# Mutating a minibinder against a Lactococcus protein

The target is a glycerol-3-phosphate dehydrogenase C-terminal domain-containing protein from Lactococcus.

Target sequence: MKIHGAKETTERERQNWLYVYGSDKGKILALQNEDSSLALPLHPKYEFTGSEVIWAVREEMAQTLDDVLARRIRALFLDARIAKEMAPKVAQLMAKEMGKDEAWEKEQVESFLALADGYILK

Starting binder: GRPLSPHEIERIFYRMLIRLIRSRKSLSRREILRRFRSIQRFLDRNVSPSSPFYRILREDLERLRRVFGV

A model of the two together, with the target as the first chain:
């Protein structure tokens, strides 16, 4: 029996290791020492954490929800349905970090959900 | 000018992918194929095929091809 999620999980782990974090992994984990809620998984299927979101905003110049979910964490391309489920929480974390309001959060989520729908096969 | 940094390459590459997804319904199959070729050329010009960075970006481009059926 072919397990659909196993390939995507392995690819996510390899990509997170090889490019995004490298020598910065310790610095990303240190964010969790300052705010332990950043260690919580953003979704039970994958090990994306809030510290990765904060790192993307602070150090990798992420400015939109697309920057995080499509570019940095790349959840859109790994598992678009999970990316849609994470979108509200990721936007909330970004808004808090960036000093944005709830209207910005709603705009970002709406825009990303439309992008994700364009990516998902009908 | 100077070579693009990895962050600049990543930003440009994913903006091209995102723009392609958002315009999918307004593009013909021929136009979609032209966009994929343009994105592939951008990747080849800026990133060594032997690098892990190339492989990551190439894999996402390939996922999008499969979703689009091209």
């Amino acid at each position: 029996m072919k397990i659909h999620g196993a390939k995507e999980t392995t690819e996510r782990e390899r990509q997170n290791w090889l490019y995004v974090y490298g020598s910065d992994k310790g610095k990303i984990l240190a964010l969790q020492n300052e705010d332990s809620s950043l260690a919580l998984p953003l979704h039970p299927k994958y090990e994306f954490t809030g510290s990765e979101v904060i790192w993307a905003v602070r150090e990798e110049m992420a400015q939109t929800l697309d920057d995080v979910l499509a570019r940095r964490i790349r959840a859109l391309f790994l598992d678009a349905r999970i990316a849609k489920e994470m979108a509200p929480k990721v936007a909330q974390l970004m808004a808090k970090e960036m000093g944005k309001d709830e209207a910005w959060e709603k705009e970002q989520v709406e825009s990303f959900l439309a992008l994700a729908d364009g990516y998902i096969l009908k | 000018g100077r070579p693009l940094s990895p962050h600049e390459i990543e930003r440009i590459f994913y903006r091209m992918l995102i723009r392609l997804i958002r315009s999918r319904k307004s593009l013909s199959r021929r136009e979609i194929l032209r966009r994929f070729r343009s994105i592939q050329r951008f990747l080849d010009r800026n990133v060594s095929p032997s690098s892990p960075f190339y492989r990551i970006l190439r894999e996402d481009l390939e996922r999008l091809r499969r979703v689009f059926g091209v």

All structures and mutation effects here come from computer predictions, and none has been measured.

Round 1. The starting binder, our first parent, receives I18Y, I21Y and D60W. In helix 1, I18 touches target A70 and L115, while I21 sits among target F77, L115, G118 and Y119. In helix 3, D60 forms a salt bridge with target R74 and rests against F77. Predicted binding is much weaker, so the parent stays. The variant has no reliable placement on the target. Crowding by the aromatic rings and loss of the charge pair are both plausible causes, but their effects cannot be separated.

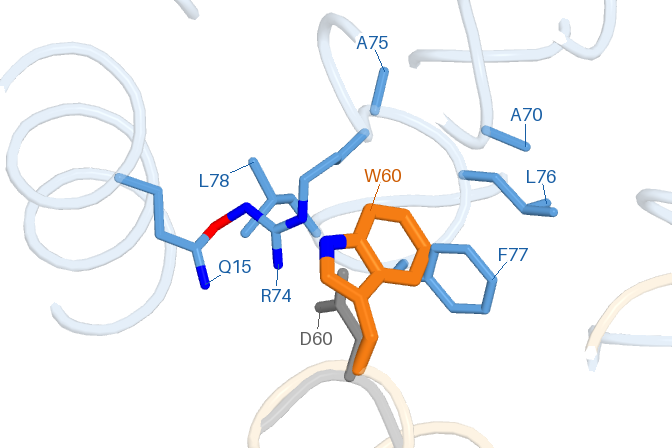
D60W laid onto the parent's pose, with the old side chain gray, the new one orange, and target residues including R74 and F77 blue. In every panel, a dashed line is a polar contact in that particular model; only those that persist from model to model count as bonds in the text.

Round 2. V67A trims a helix 3 valine that leans on target Y119. The variant ranks far lower and is dropped. No clear binding mode emerges, perhaps because alanine's methyl group is too short to cover the tyrosine ring.

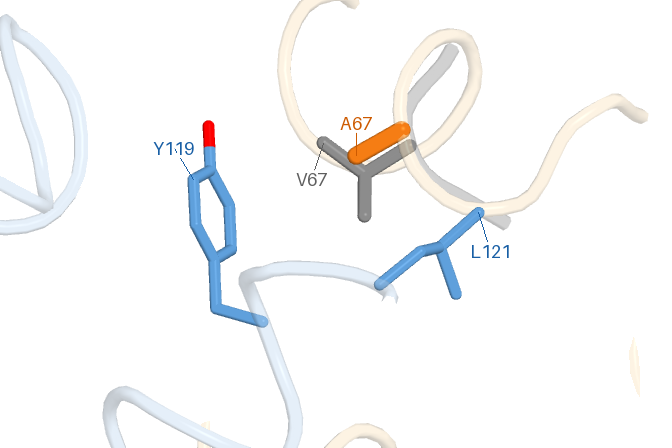
V67A beside target Y119 and L121.

Round 3. Y14H, I21L and I56L come together. Binder Y14 lies against target R71, R74 and F77 and hydrogen-bonds to R74; I21 meets the target patch around L115; I56 touches target Y19 and R74. The set is predicted to be severely damaging and is discarded. Its position on the target is uncertain. Histidine lacks tyrosine's reach, and leucine branches differently from isoleucine, so any of these changes could spoil a close fit.

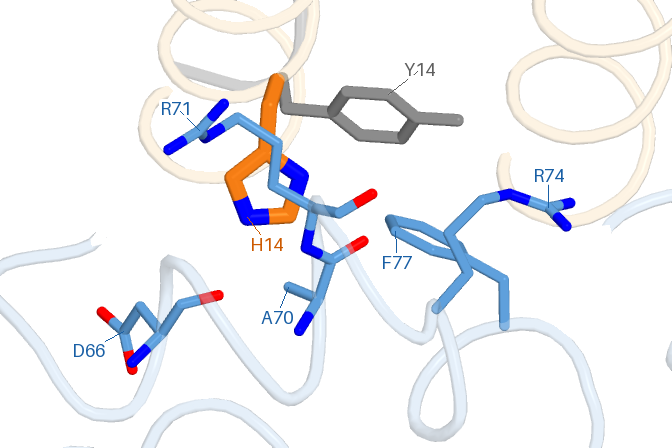
Y14H overlaid on the parent's pose, near target R71, R74 and F77.

Round 4. H7Y replaces a helix 1 histidine touching target E60, and L64Y a helix 3 leucine touching target Y119. The pair underperforms badly in silico, leaving the parent in place. Without a well-defined complex the cause is open, although a rigid ring at binder position 64 might crowd target Y119.

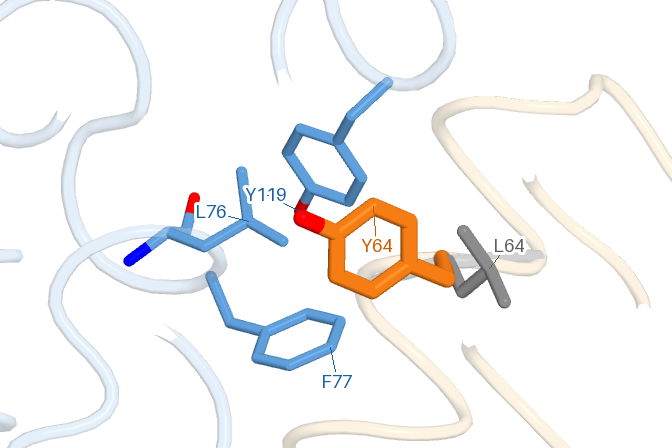
L64Y superimposed on the parent's pose, with target L76, F77 and Y119.

Round 5. D60E lengthens the binder's acidic partner for target R74 by a methylene group. This is predicted to weaken binding greatly, and aspartate stays. The variant finds no dependable pose. Since the charge is unchanged, the result suggests that reach and geometry matter beside target R74 and F77.

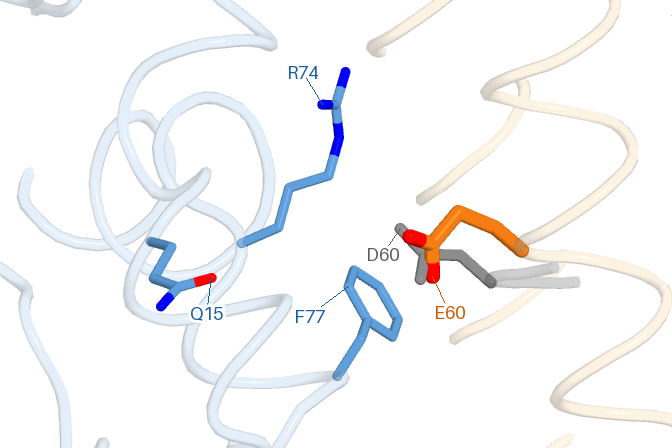
D60E with target Q15, R74 and F77.

Round 6. E59H alters a helix 3 glutamate that has no persistent contact with the target. It ranks far below the parent and is set aside. The bound arrangement is unresolved, and the contacts do not explain the loss.

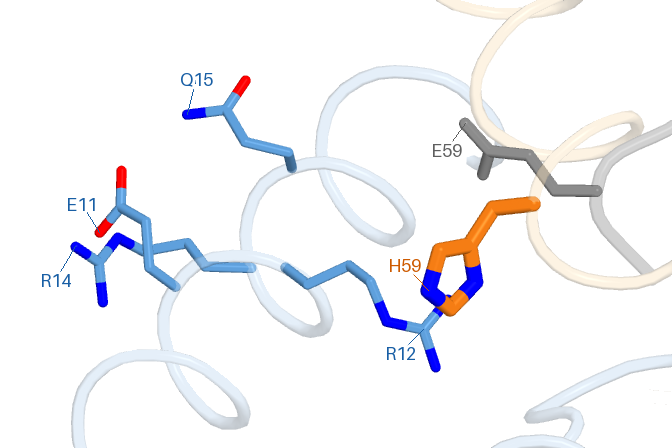
Binder E59H with target E11, R12, R14 and Q15.

Round 7. I21Y enlarges the binder residue nestled among target F77, L115, G118 and Y119, while E59D shortens the binder glutamate just tested. Predicted binding is far weaker, and neither is kept. The complex is again poorly defined. Tyrosine may be too large for the site, but round 6 shows that binder position 59 can matter on its own.

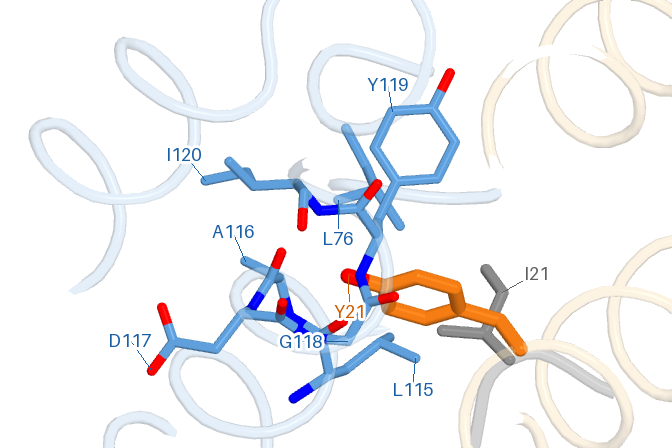
I21Y placed on the parent's pose, near target L115, G118 and Y119.

Round 8. F53M swaps a helix 3 ring that rests on target Y19 for a flexible chain. The mutation is predicted to be tolerated, with no clear gain, so the parent remains. M53 still touches Y19, suggesting that this contact needs no aromatic partner. Elsewhere, binder E10 loses its packing and salt bridge with target R71 at no evident net cost.

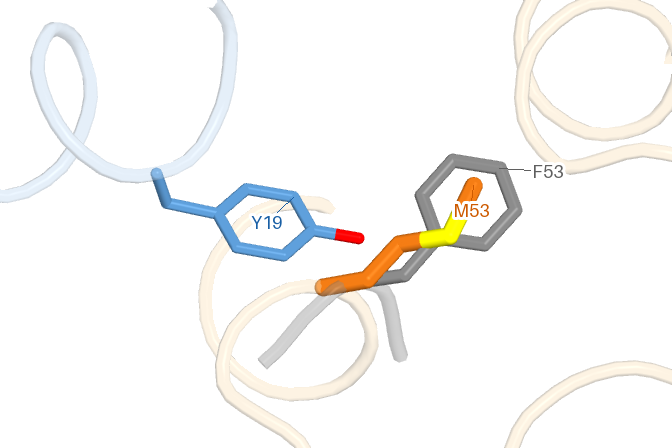
F53M next to target Y19.

Round 9. L17S puts serine in place of a helix 1 leucine lying against target F77. The variant heavily underperforms its parent in silico and goes no further. No convincing pose is found. A small polar side chain probably cannot shield the phenylalanine ring from water as leucine does.

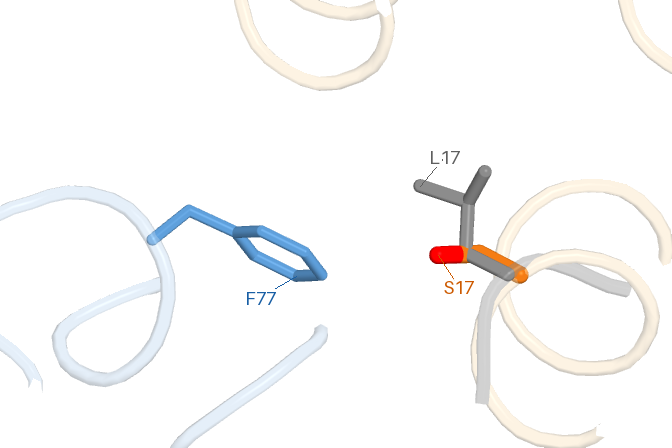
L17S laid onto the parent's pose beside target F77.

Round 10. E10N changes a helix 1 glutamate that lies along target R71 and forms salt bridges with R71 and R72. The variant ranks higher and becomes the parent. N10 keeps contact with target R71, hydrogen-bonds to it and also touches W17. The shorter, neutral amide may fit better while costing less to remove from water, an illustration that salt bridges are not always worth more than hydrogen bonds.

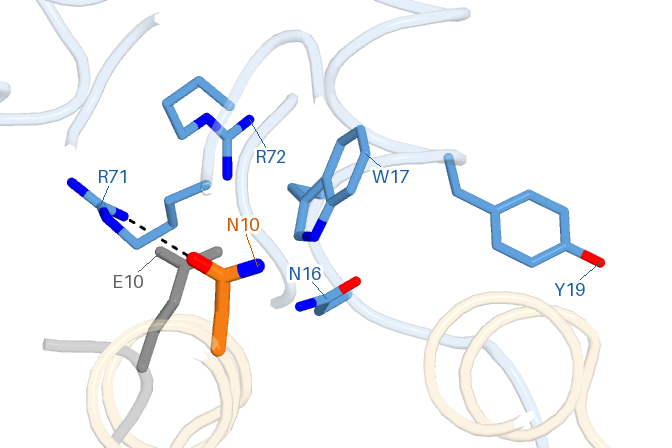
E10N among target W17, R71 and R72.

Round 11. The binder takes R11K, R24F and D60M. In this parent, R11 grazes target R71, R24 lies against target L121, and D60 still pairs with target R74. The combination is predicted to be highly damaging and is not retained. It cannot be placed with any certainty. Losing the D60 carboxylate is a reasonable suspect given round 5, though the helix 1 mutations may contribute.

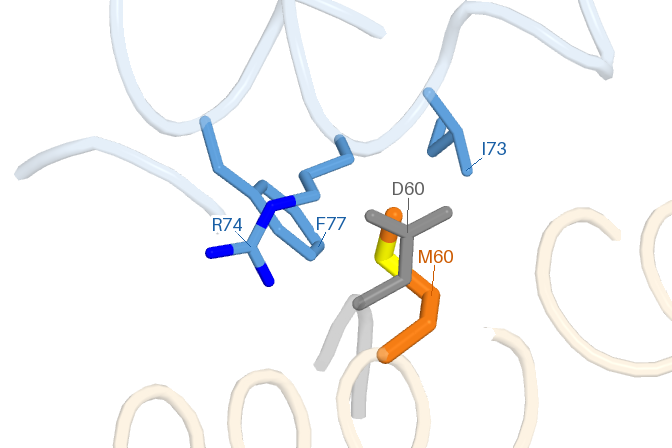
D60M with target I73, R74 and F77.

Round 12. D60Q alone puts a neutral amide where the binder's aspartate meets target R74 and F77. Predicted binding is sharply weaker, so D60 stays. The pose is indeterminate. Glutamine is both longer and uncharged, and together with D60E it suggests that this site needs a short acid.

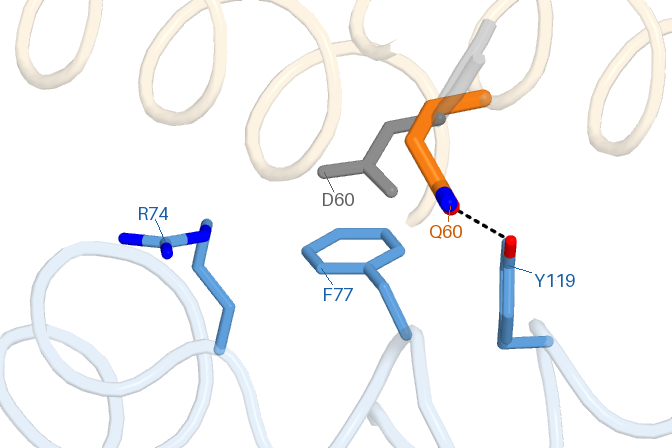
D60Q near target R74, F77 and Y119.

Round 13. P6D in helix 1 and S48P in a loop change binder residues with no lasting target contact. The pair ranks about level with the parent and is not adopted. The pose shifts, D6 hydrogen-bonds to target Y19, and binder I56 reaches target Q15, while P48 stays out of the interface. The new contacts may only repay the cost of displacing water.

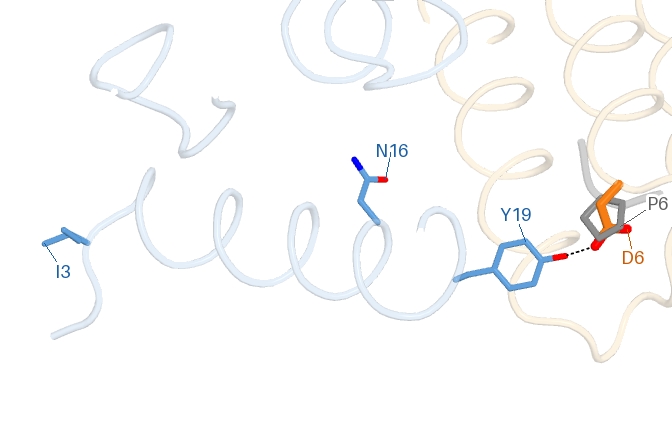
P6D with target I3, N16 and Y19.

Round 14. R24K and V67I alter the binder residues touching target L121 and Y119, respectively. They are predicted to weaken binding substantially, and the parent is kept. In a shifted pose, I67 touches both Y119 and L121, but K24 has no stable partner. Binder N10 trades its packing and hydrogen bond with target R71 for a bond to that residue's backbone. Binder H7 gains a hydrogen bond to target R72, I18 reaches target R71, and R63 moves away from the like charge of target R74. The losses at binder positions 10 and 24 may outweigh these apparent gains.

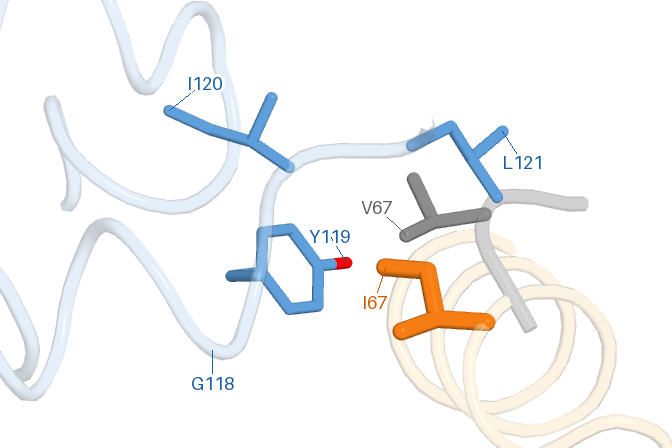
V67I beside target Y119 and L121.

Round 15. L64M and V67N change neighboring helix 3 residues that both rest on target Y119. This variant outperforms the parent in silico and replaces it. M64 and N67 both stay against Y119, the pose shifts, and binder N10 gains a hydrogen bond to target R72. Flexible methionine and polar asparagine may let the helix settle more comfortably around the tyrosine, but neither can be credited alone.

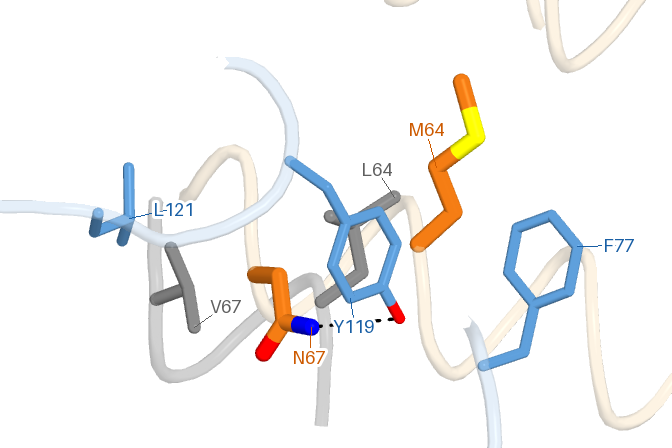
L64M and V67N with target F77, Y119 and L121.

Round 16. G69Q adds a side chain in the binder's terminal loop, where glycine makes no regular target contact. Predicted binding is essentially unchanged, and glycine stays. Q69 does not engage the target either, which probably explains the lack of effect.

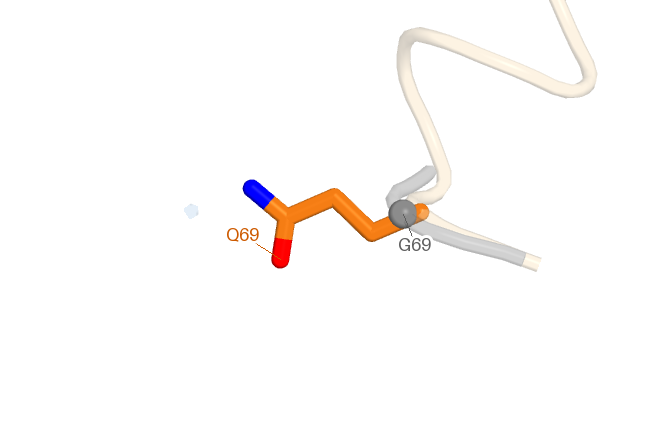
G69Q, with no target residue near enough to draw.

Round 17. H7R, R11I and P52E are made together. Binder H7 only brushes target E60, M61, R71 and R72; R11 now lies against target R71; P52, in helix 3, touches target Y19. The set is predicted to be advantageous and is carried forward. R7 hydrogen-bonds to the backbone of target E59 and rests on M61, I11 keeps the R71 contact, and E52 only skims Y19. Arginine's reach may help, as may removing a positive charge beside target R71, though no mutation is tested separately.

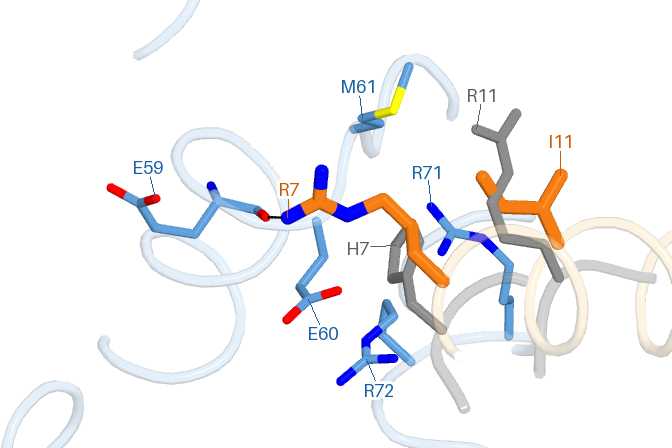
H7R and R11I with target E59, E60, M61, R71 and R72.

The best design overall carries H7R, N10 from the E10N mutation, R11I, P52E, L64M and V67N. It ranks far higher than the starting binder and has a well-defined predicted interface.

Final binder: GRPLSPREINIIFYRMLIRLIRSRKSLSRREILRRFRSIQRFLDRNVSPSSEFYRILREDLERMRRNFGV

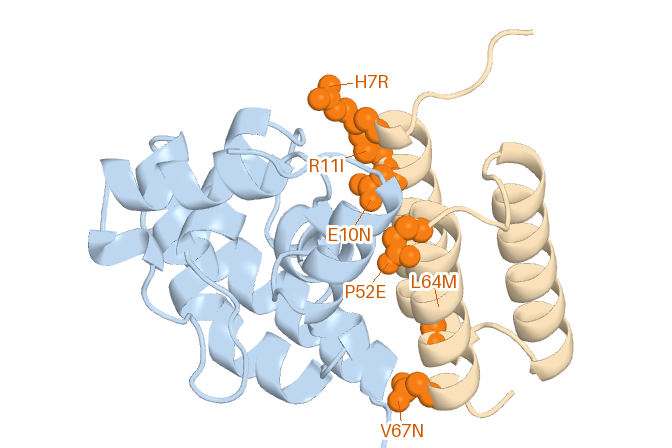
The final complex, with the target pale blue, the binder pale orange, and side chains that differ from the start as orange spheres.

The predictions favor a closely fitted hydrophobic center, in which binder Y14, L17, I18 and I21 cover target A70, F77, L115 and Y119. Beside it, target R74 takes a hydrogen bond from binder Y14 and a salt bridge from D60, where aspartate is preferred even to glutamate. Around target Y119, they favor medium-sized side chains that preserve packing: binder M64 together with N67, which in the final model also hydrogen-bonds to the Y119 backbone. Binder R24 secures this edge through the backbone of target G118 and Y119, and R22 pairs with target D66.

Facing target R71 and R72, the favored binder residues are neutral, with a short amide at position 10 and, as part of a combined change, isoleucine at 11 and a long arginine at 7 reaching toward target E59 and M61. The predictions argue against shrinking binder position 17 to serine or 67 to alanine, against replacing D60 and, less certainly, against adding aromatic bulk at 18, 21 or 64. They also favor leaving binder E59 alone, even though it has no consistent contact with the target.